Designing an antibody Fv against a DUF2007 domain-containing protein

The target is a DUF2007 domain-containing protein from a Deltaproteobacteria bacterium. Its site brings helices and strands together, with hydrophobic side chains lying beside acidic ones.

Target sequence: MAVIRLPEIEEIFTVLERLGVSREAVVIPLTKHDPGTARVLADERVEIVAPESATVAAWLPTLETLLRELLAGRAED

Starting heavy (VH) and light (VL) chains: VH: QVQLQESGPGLVKPSETLSLTCTVSGGSISSSNYFWGWIRQPPGKGLEWIGSIDYTGSAYYNPSLKSRVTISVDTSKNQFSLKMNSMTAADTAVYYCARLHRRRIRETQPQSYFYLDYWGQGTLVTVSS VL: QSALTQPPSVSGAPGQRVAISCTGSSANRFQYGKAHWYQQLPRTAPKLLIYGNSKRASGVPDRFSGSQSGTSASLVITGLQPEDEADYFCQSKVVFTMIQVFGTGTKVTVL

Computed backbone of the complex, before any changes:
Amino acid sequence: MAVIRLPEIEEIFTVLERLGVSREAVVIPLTKHDPGTARVLADERVEIVAPESATVAAWLPTLETLLRELLAGRAED
Amino acid sequence: QVQLQESGPGLVKPSETLSLTCTVSGGSISSSNYFWGWIRQPPGKGLEWIGSIDYTGSAYYNPSLKSRVTISVDTSKNQFSLKMNSMTAADTAVYYCARLHRRRIRETQPQSYFYLDYWGQGTLVTVSS
Amino acid sequence: QSALTQPPSVSGAPGQRVAISCTGSSANRFQYGKAHWYQQLPRTAPKLLIYGNSKRASGVPDRFSGSQSGTSASLVITGLQPEDEADYFCQSKVVFTMIQVFGTGTKVTVL
Repeated sequence: MAVIRLPEIEEIFTVLERLGVSREAVVIPLTKHDPGTARVLADERVEIVAPESATVAAWLPTLETLLRELLAGRAED
Repeated sequence: QVQLQESGPGLVKPSETLSLTCTVSGGSISSSNYFWGWIRQPPGKGLEWIGSIDYTGSAYYNPSLKSRVTISVDTSKNQFSLKMNSMTAADTAVYYCARLHRRRIRETQPQSYFYLDYWGQGTLVTVSS
Repeated sequence: QSALTQPPSVSGAPGQRVAISCTGSSANRFQYGKAHWYQQLPRTAPKLLIYGNSKRASGVPDRFSGSQSGTSASLVITGLQPEDEADYFCQSKVVFTMIQVFGTGTKVTVL
């Protein structure tokens, strides 16, 4: 299983900063899983799981879309 | 009808700890639909959320106050409490307890918003030597 | 990080319309697009007025209405009455947190 590395976490943080999301509001598991996900936890924090099949850099536009949908409350329709 | 009532001292000396209790009547504190909160208002100023707690004891705090605030819940007494240490003159305010009504955006999702549907009458706490 | 911004005061004559804005300072301060409003009469506790942008709390007259668009929410009072003279606060929460944030407050004066 691929493991997320510190530079990749920093890339995710740039998306968070652009969206006004605190780093303390997210959980980033070490183990990558396809297709990559973002979901809201019971305490309102967001779990972000990076994909195996793409670099984090290439995935960031997808992550931003996922986070914007969660912010709007439209992630499942 | 649900009612909330603050109780505790109205005068606290500088550097000492404020201790307030909110008693809930007309409804149970033990529900996943509600959080229980403390809000304060300095005289002539706006509202500041201090923190909230659910009936399981999970608490959340205003980051600016977190280092000196503890909120607790006692479900057997239908009460929740505020302790704030290291009080100063800047902490002089009316302190309110309130119920936060949790609303899920969709029933199958955890995303929620909160509004304060019942408030206590408030208690003035003055910090003076 | 930052409070929701409201005008400090608005005024109107009896029967007139007043509007109070509530503006987030950075993206999506209205978690899930929801803002809530409270009325505080002089020397009393706040009470819930509007929740979920536009839903009136029990007993609130229909001359109170609310809306939300973009980074801004609005409370409108039509048919302004002397008893509407009060402070009004908006509220929402910080994105992906349990942190509640109030607006700076607006004093409504009835002339």

All structures and effects described here come from computation, and none from experiment. Numbering is sequential along each chain. Binder residues are labelled heavy or light, and all others belong to the target.

At the start, CDR-L3 reaches the target's hydrophobic patch around V21, V46, L70 and L71, while CDR-H3 lies against V40 and L41. Both chains contact target E44. Each mutant is built from and compared with the baseline, the best design so far.

Mutant 1. Our model estimates that changing light F to S at position 96 greatly diminishes binding. The phenylalanine in CDR-L3 rests against target V21, V40, V46, L70 and L71, whereas the serine mutant cannot be placed reliably. A small, polar side chain probably leaves this hydrophobic patch unfilled. Light F96 stays.

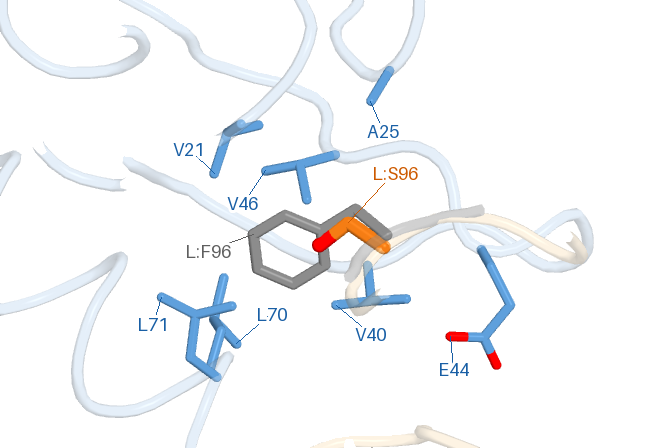
Light F96S laid onto the earlier pose near target V21, V46, L70 and L71, with the old side chain gray, the new one orange and target residues blue. Dashes in these pictures mark polar contacts in a single prediction; the description keeps to bonds found in a majority of the models.

Mutant 2. Carrying light M to H at position 98, the binder is predicted to bind much like the baseline. Both side chains lie against target E44, and histidine adds no hydrogen bond or salt bridge. This CDR-L3 position seems to accept either surface, and the change is not kept.

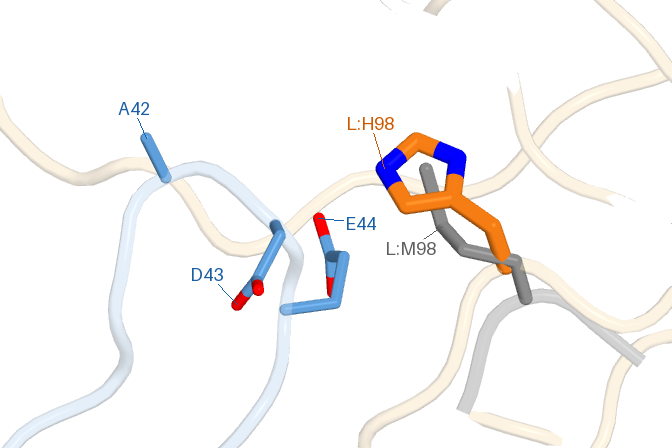
Light M98H beside target A42, D43 and E44.

Mutant 3. Judged against the baseline, the mutant with heavy I to V at position 105 has a modelled hold that is neither firmer nor looser. Isoleucine in CDR-H3 touches target G73, and valine touches both G73 and R74. The extra methyl group of isoleucine apparently matters little, and the baseline stands.

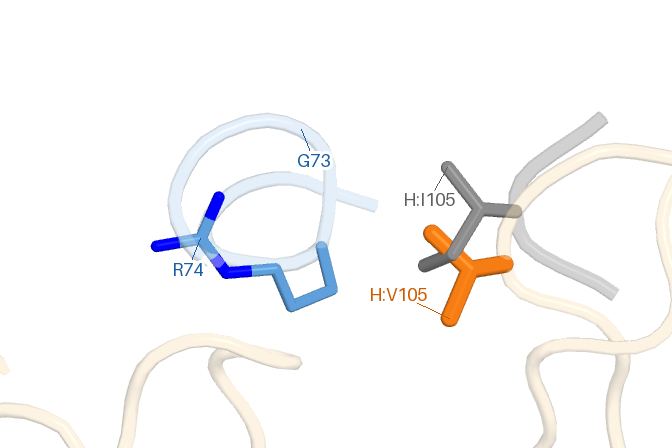
Heavy I105V beside target G73 and R74.

Mutant 4. If heavy Q to N at position 109, light Y to M at 32 and light F to V at 96 were made together, predicted binding would be severely compromised. No dependable pose emerges. Heavy Q109 has no lasting contact to lose, but light Y32 hydrogen-bonds to target E44, which methionine cannot replicate. Valine is also much smaller than light F96. Lost bulk is a plausible cause given mutant 1, though it is not isolated here. The set is discarded.

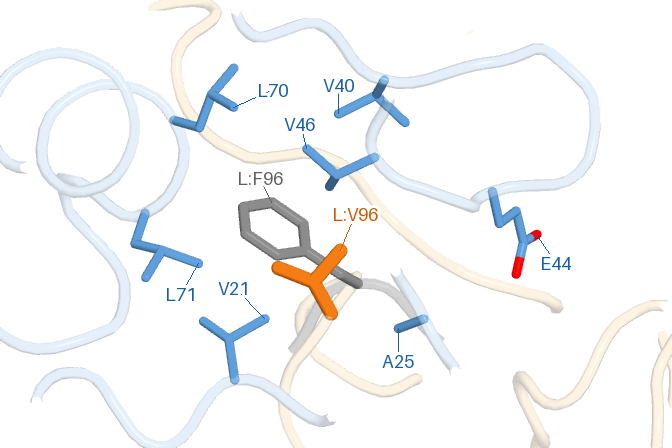
Light F96V among target V21, V40, V46, L70 and L71.

Mutant 5. Annotation for heavy Y to F at position 60 with light R to E at 29: predicted to be affinity-enhancing. In CDR-H2, tyrosine only grazes target D43, while phenylalanine settles against it. Neither residue at light 29 makes a steady contact. Elsewhere, light N28 and Y32 gain hydrogen bonds to the backbone of target L19 and L71 respectively, and light Y32 releases target E44. The benefit may come from this readjustment, but neither change can claim it alone. Both enter the baseline.

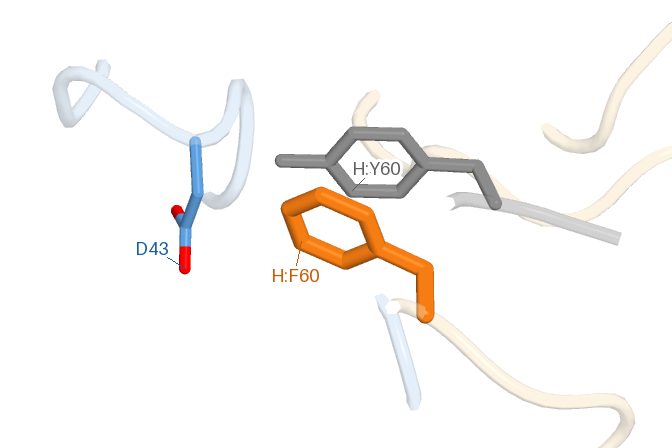
Heavy Y60F beside target D43.

Mutant 6. Our model estimates that changing light T to H at position 97 diminishes binding. Threonine rests on target A25. Histidine keeps that contact, reaches target E24 and hydrogen-bonds to the A25 backbone, but light Y32 loses its grip on target G73. The larger ring in CDR-L3 may gain locally at a neighbouring loop's expense. It is not adopted.

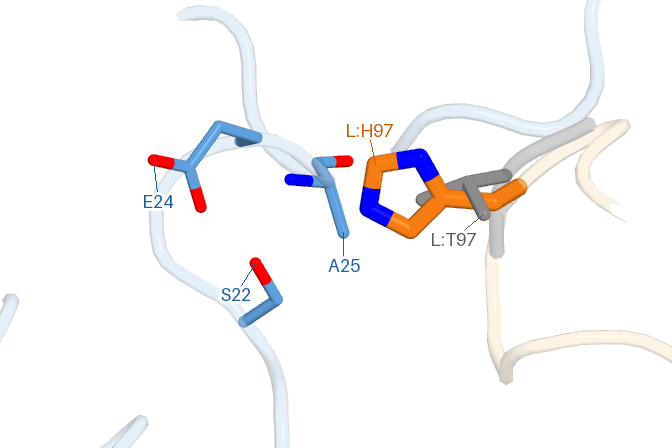
Light T97H near target S22, E24 and A25.

Mutant 7. Carrying light N to D at position 28, Q to A at 31 and M to V at 98, the binder is predicted to bind far worse than the baseline. Light N28 and Q31 hydrogen-bond to the backbone of target L19 and L71 respectively, and light M98 lies on target E44. The mutant has no trustworthy pose. Aspartate and alanine lack the amide hydrogen-bond donors, which may matter, although the shorter valine could share the blame. The baseline stays.

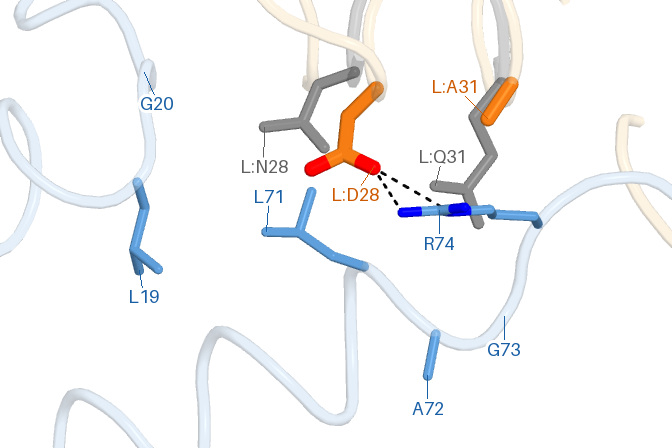
Light N28D and Q31A near target L19, G20, L71 and G73.

Mutant 8. Judged against the baseline, the mutant with light Q to R at position 31, G to A at 33 and I to S at 99 has a looser modelled hold. Arginine gives up glutamine's hydrogen bond to the target L71 backbone and merely brushes A75. Serine loses isoleucine's contact with target E24, and light 33 has no steady contact either way. Light Y32 also loses its backbone partners, target L71 and G73. New CDR-H3 contacts with target V40 and R74 apparently fail to compensate, and the changes are dropped.

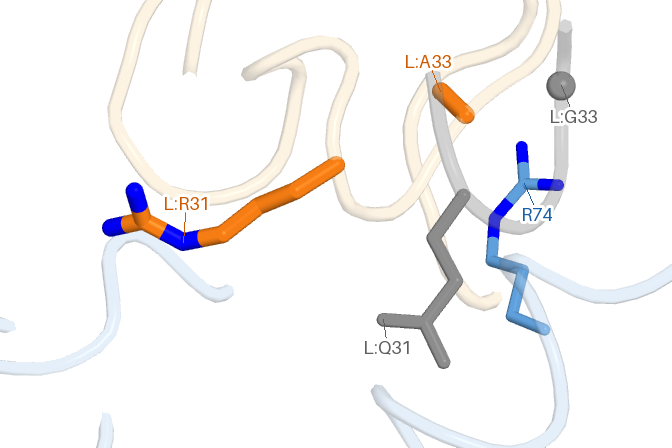
Light Q31R and G33A near target R74, with the old binder laid onto the new pose.

Mutant 9. If light A to K at position 27 were made, predicted binding would be improved. Neither side chain at this CDR-L1 position touches the target steadily, so the contacts do not explain the gain. Distant attraction to the acidic target, or an effect on loop shape, is possible. Light K27 joins the baseline.

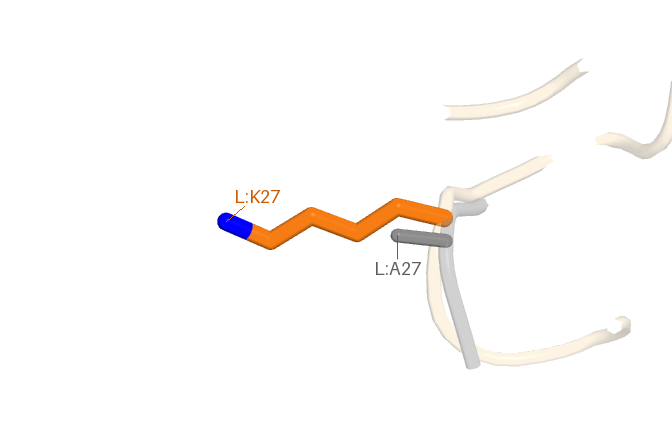
Light A27K, with no target residue close enough to draw.

Mutant 10. Annotation for heavy F to Y at position 60, heavy R to K at 104 and light Q to E at 31: predicted to be affinity-enhancing. The restored tyrosine lies on target D43 as phenylalanine does. Heavy R104 and light Q31 only skim target D77 and L71 in the current baseline, and their replacements make no steady contact. Light N28 and Y32 also lose contacts, so the interface offers no clear explanation. All three changes carry forward.

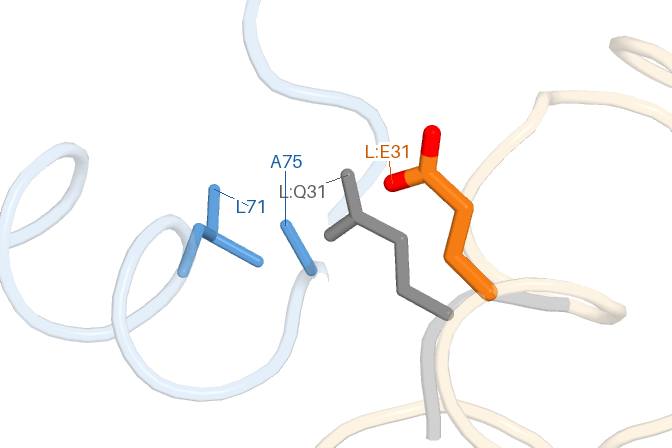
Light Q31E near target L71 and A75.

Mutant 11. Our model estimates that heavy I to P at position 105, heavy Q to G at 109 and light T to S at 97 together boost binding. Proline loses isoleucine's faint contacts with target R74 and D77. Glycine gives up packing on target V40 and a hydrogen bond to the L70 backbone, while serine leaves target E24 and A25.

The pose shifts, however. Heavy Q111 now pairs backbone to backbone with target L70, heavy R102 hydrogen-bonds to the target A42 backbone, and heavy F114 meets target E44. Proline restricts a backbone and glycine frees it, so they may reshape CDR-H3 while the smaller serine makes room. The set becomes the baseline, with individual contributions unresolved.

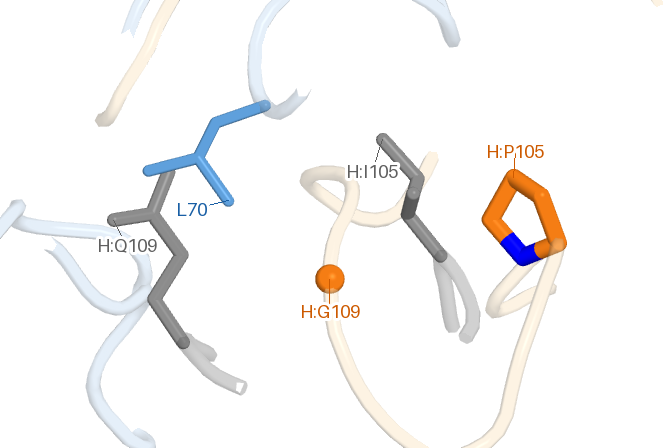
Heavy Q109G and I105P near target L70, with the old binder laid onto the new pose.

Mutant 12. Carrying heavy Y to K at position 60, heavy S to Y at 112 and light N to D at 53, the binder is expected to bind far worse than the baseline. Lysine trades packing on target D43 for a salt bridge, and the aspartate in CDR-L2 forms another with target R74. Tyrosine keeps the backbone hydrogen bond to target E44 but loses the one from serine's side chain. Heavy R102 releases target A42 and E44, heavy Q111 loses its pairing with target L70, and light K34 comes near the like-charged target R74. These costs seem to outweigh the new salt bridges, and nothing is kept.

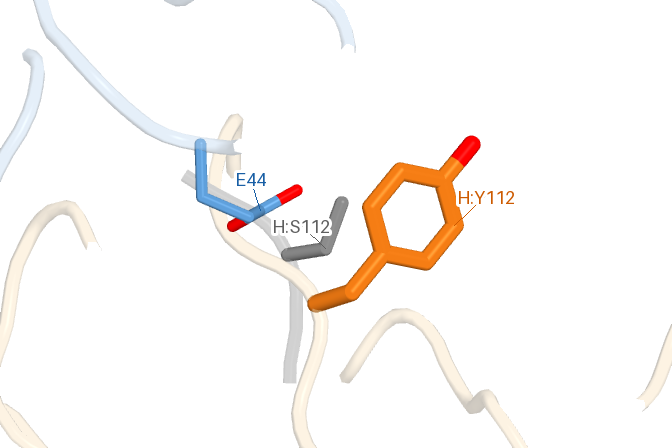
Heavy S112Y beside target E44.

Mutant 13. Judged against the baseline, the mutant with heavy Y to L at position 60, heavy F to Y at 114 and light S to D at 97 has a much looser predicted hold. Leucine loses the contact with target D43. The new tyrosine adds a hydrogen bond to target E44, but light K93 loses its salt bridge there, and heavy R102 releases the target A42 backbone. Aspartate, like serine, grazes target E44, where its negative charge may be unwelcome. The set is rejected.

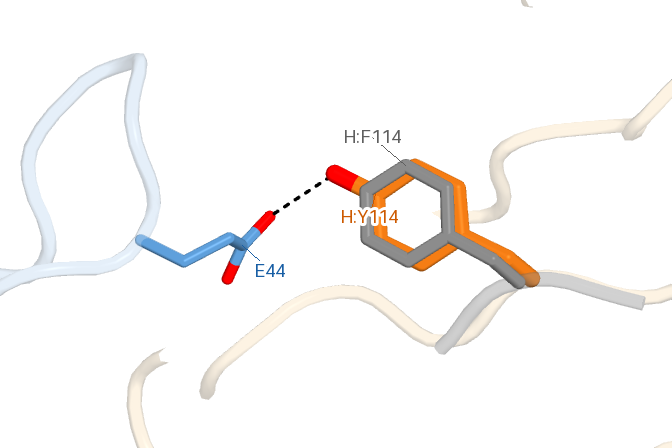
Heavy F114Y beside target E44.

Mutant 14. If light Y to E at position 32, V to L at 95 and F to Y at 96 were made, predicted binding would be badly compromised. Light Y32 has no steady contact in this baseline, but light V95 rests on target L71 and light F96 fills the adjoining hydrophobic patch. No credible pose results. Extra bulk and a hydroxyl may disturb that fit, though the added charge cannot be ruled out. The baseline is retained.

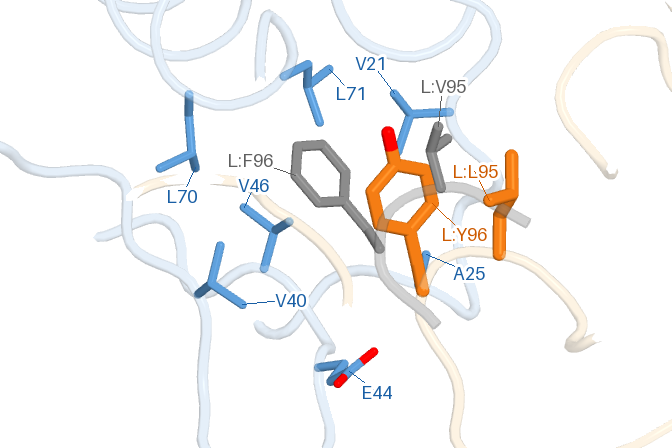
Light F96Y and V95L near target V21, V46, L70 and L71.

Mutant 15. Annotation for heavy T to S at position 56 with light A to G at 35: predicted to be affinity-neutral. Each change removes a methyl group, in CDR-H2 and CDR-L1 respectively. Neither position contacts the target steadily before or after, which fits the outcome. Neither change is kept.

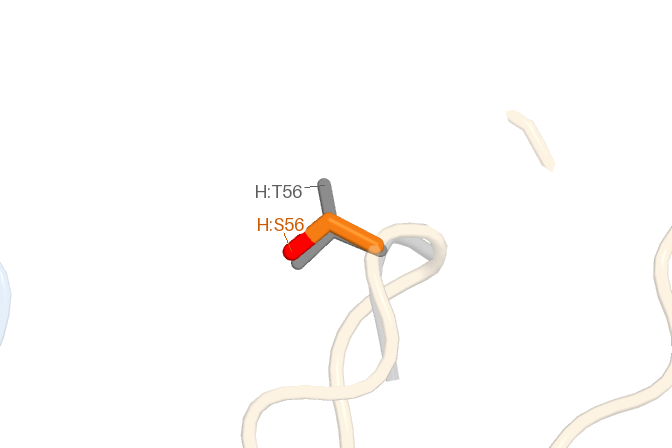
Heavy T56S, with no target residue close enough to draw.

Mutant 16. Our model estimates that heavy G to Q at position 109, light E to R at 29 and light S to T at 97, all returns to starting residues, sharply diminish binding. Each makes a new contact: glutamine with target R74, arginine with the target L19 backbone and threonine with target A25. Yet the pose shifts, and the contacts that heavy R102, Q111 and F114 gain in mutant 11 disappear. The larger side chains may collectively favor a poorer seating. The baseline stands.

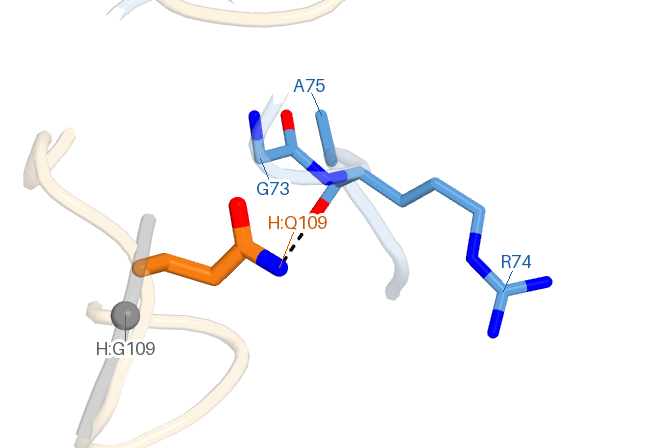
Heavy G109Q near target G73, R74 and A75, with the old binder laid onto the new pose.

Mutant 17. Carrying light N to S at position 28 and F to Y at 96, the binder is predicted to bind far worse than the baseline. Asparagine brushes target L19 and G20, whereas serine hydrogen-bonds to the G20 backbone. Tyrosine keeps phenylalanine's hydrophobic contacts and adds hydrogen bonds to the backbone of target L67 and L71. The contacts alone do not explain the loss. Burying a hydroxyl may cost more than those bonds repay, but the serine could also contribute. Both changes are dropped.

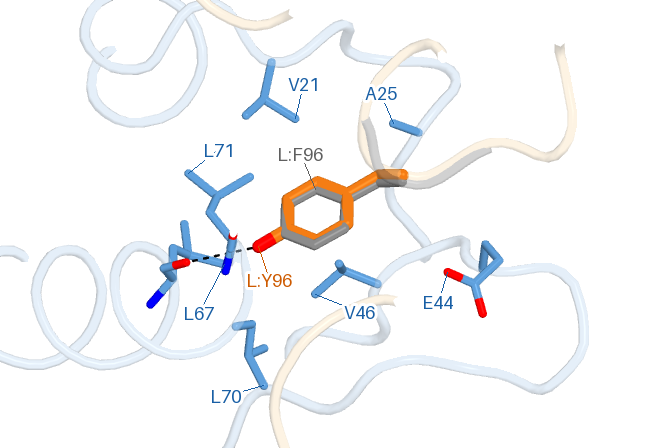
Light F96Y among target V21, V46, L67, L70 and L71.

The best design overall is mutant 11, which has a confidently modelled interface and is predicted to bind far better than the start. It carries heavy R104K, I105P and Q109G, and light A27K, R29E, Q31E and T97S.

Final sequences: VH: QVQLQESGPGLVKPSETLSLTCTVSGGSISSSNYFWGWIRQPPGKGLEWIGSIDYTGSAYYNPSLKSRVTISVDTSKNQFSLKMNSMTAADTAVYYCARLHRRKPRETGPQSYFYLDYWGQGTLVTVSS VL: QSALTQPPSVSGAPGQRVAISCTGSSKNEFEYGKAHWYQQLPRTAPKLLIYGNSKRASGVPDRFSGSQSGTSASLVITGLQPEDEADYFCQSKVVFSMIQVFGTGTKVTVL

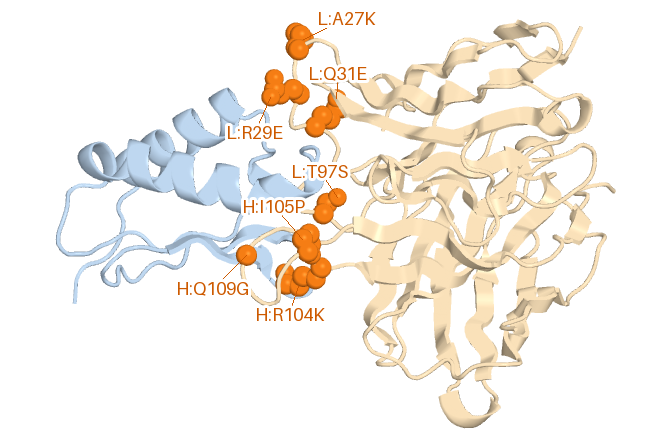
The final complex, with the target pale blue, the binder pale orange and side chains that differ from the start as orange spheres.

For this target, the predictions favor phenylalanine at light 96 against target V21, V46, L70 and L71, with a compact hydrophobic light V95 beside it. Every mutant replacing that phenylalanine fares far worse, although only serine is tested alone.

They also favor positive charges and hydrogen-bond donors around target E44, supplied by heavy R102, light K93 and the small heavy S112. Heavy F114, light M98 and an aromatic ring at heavy 60 cover target E44 and D43. Heavy P110 and the heavy Q111 backbone hold target L70, while heavy R106 and light K55 form salt bridges with target E69 and D77.

Small residues at heavy 109 and light 97, together with proline at heavy 105, accompany the preferred pose despite touching the target little. The predictions argue against smaller or more polar residues at light 96, bulk or negative charge at light 97, and any new hydrogen bond or salt bridge that costs the established contacts with target E44 and L70.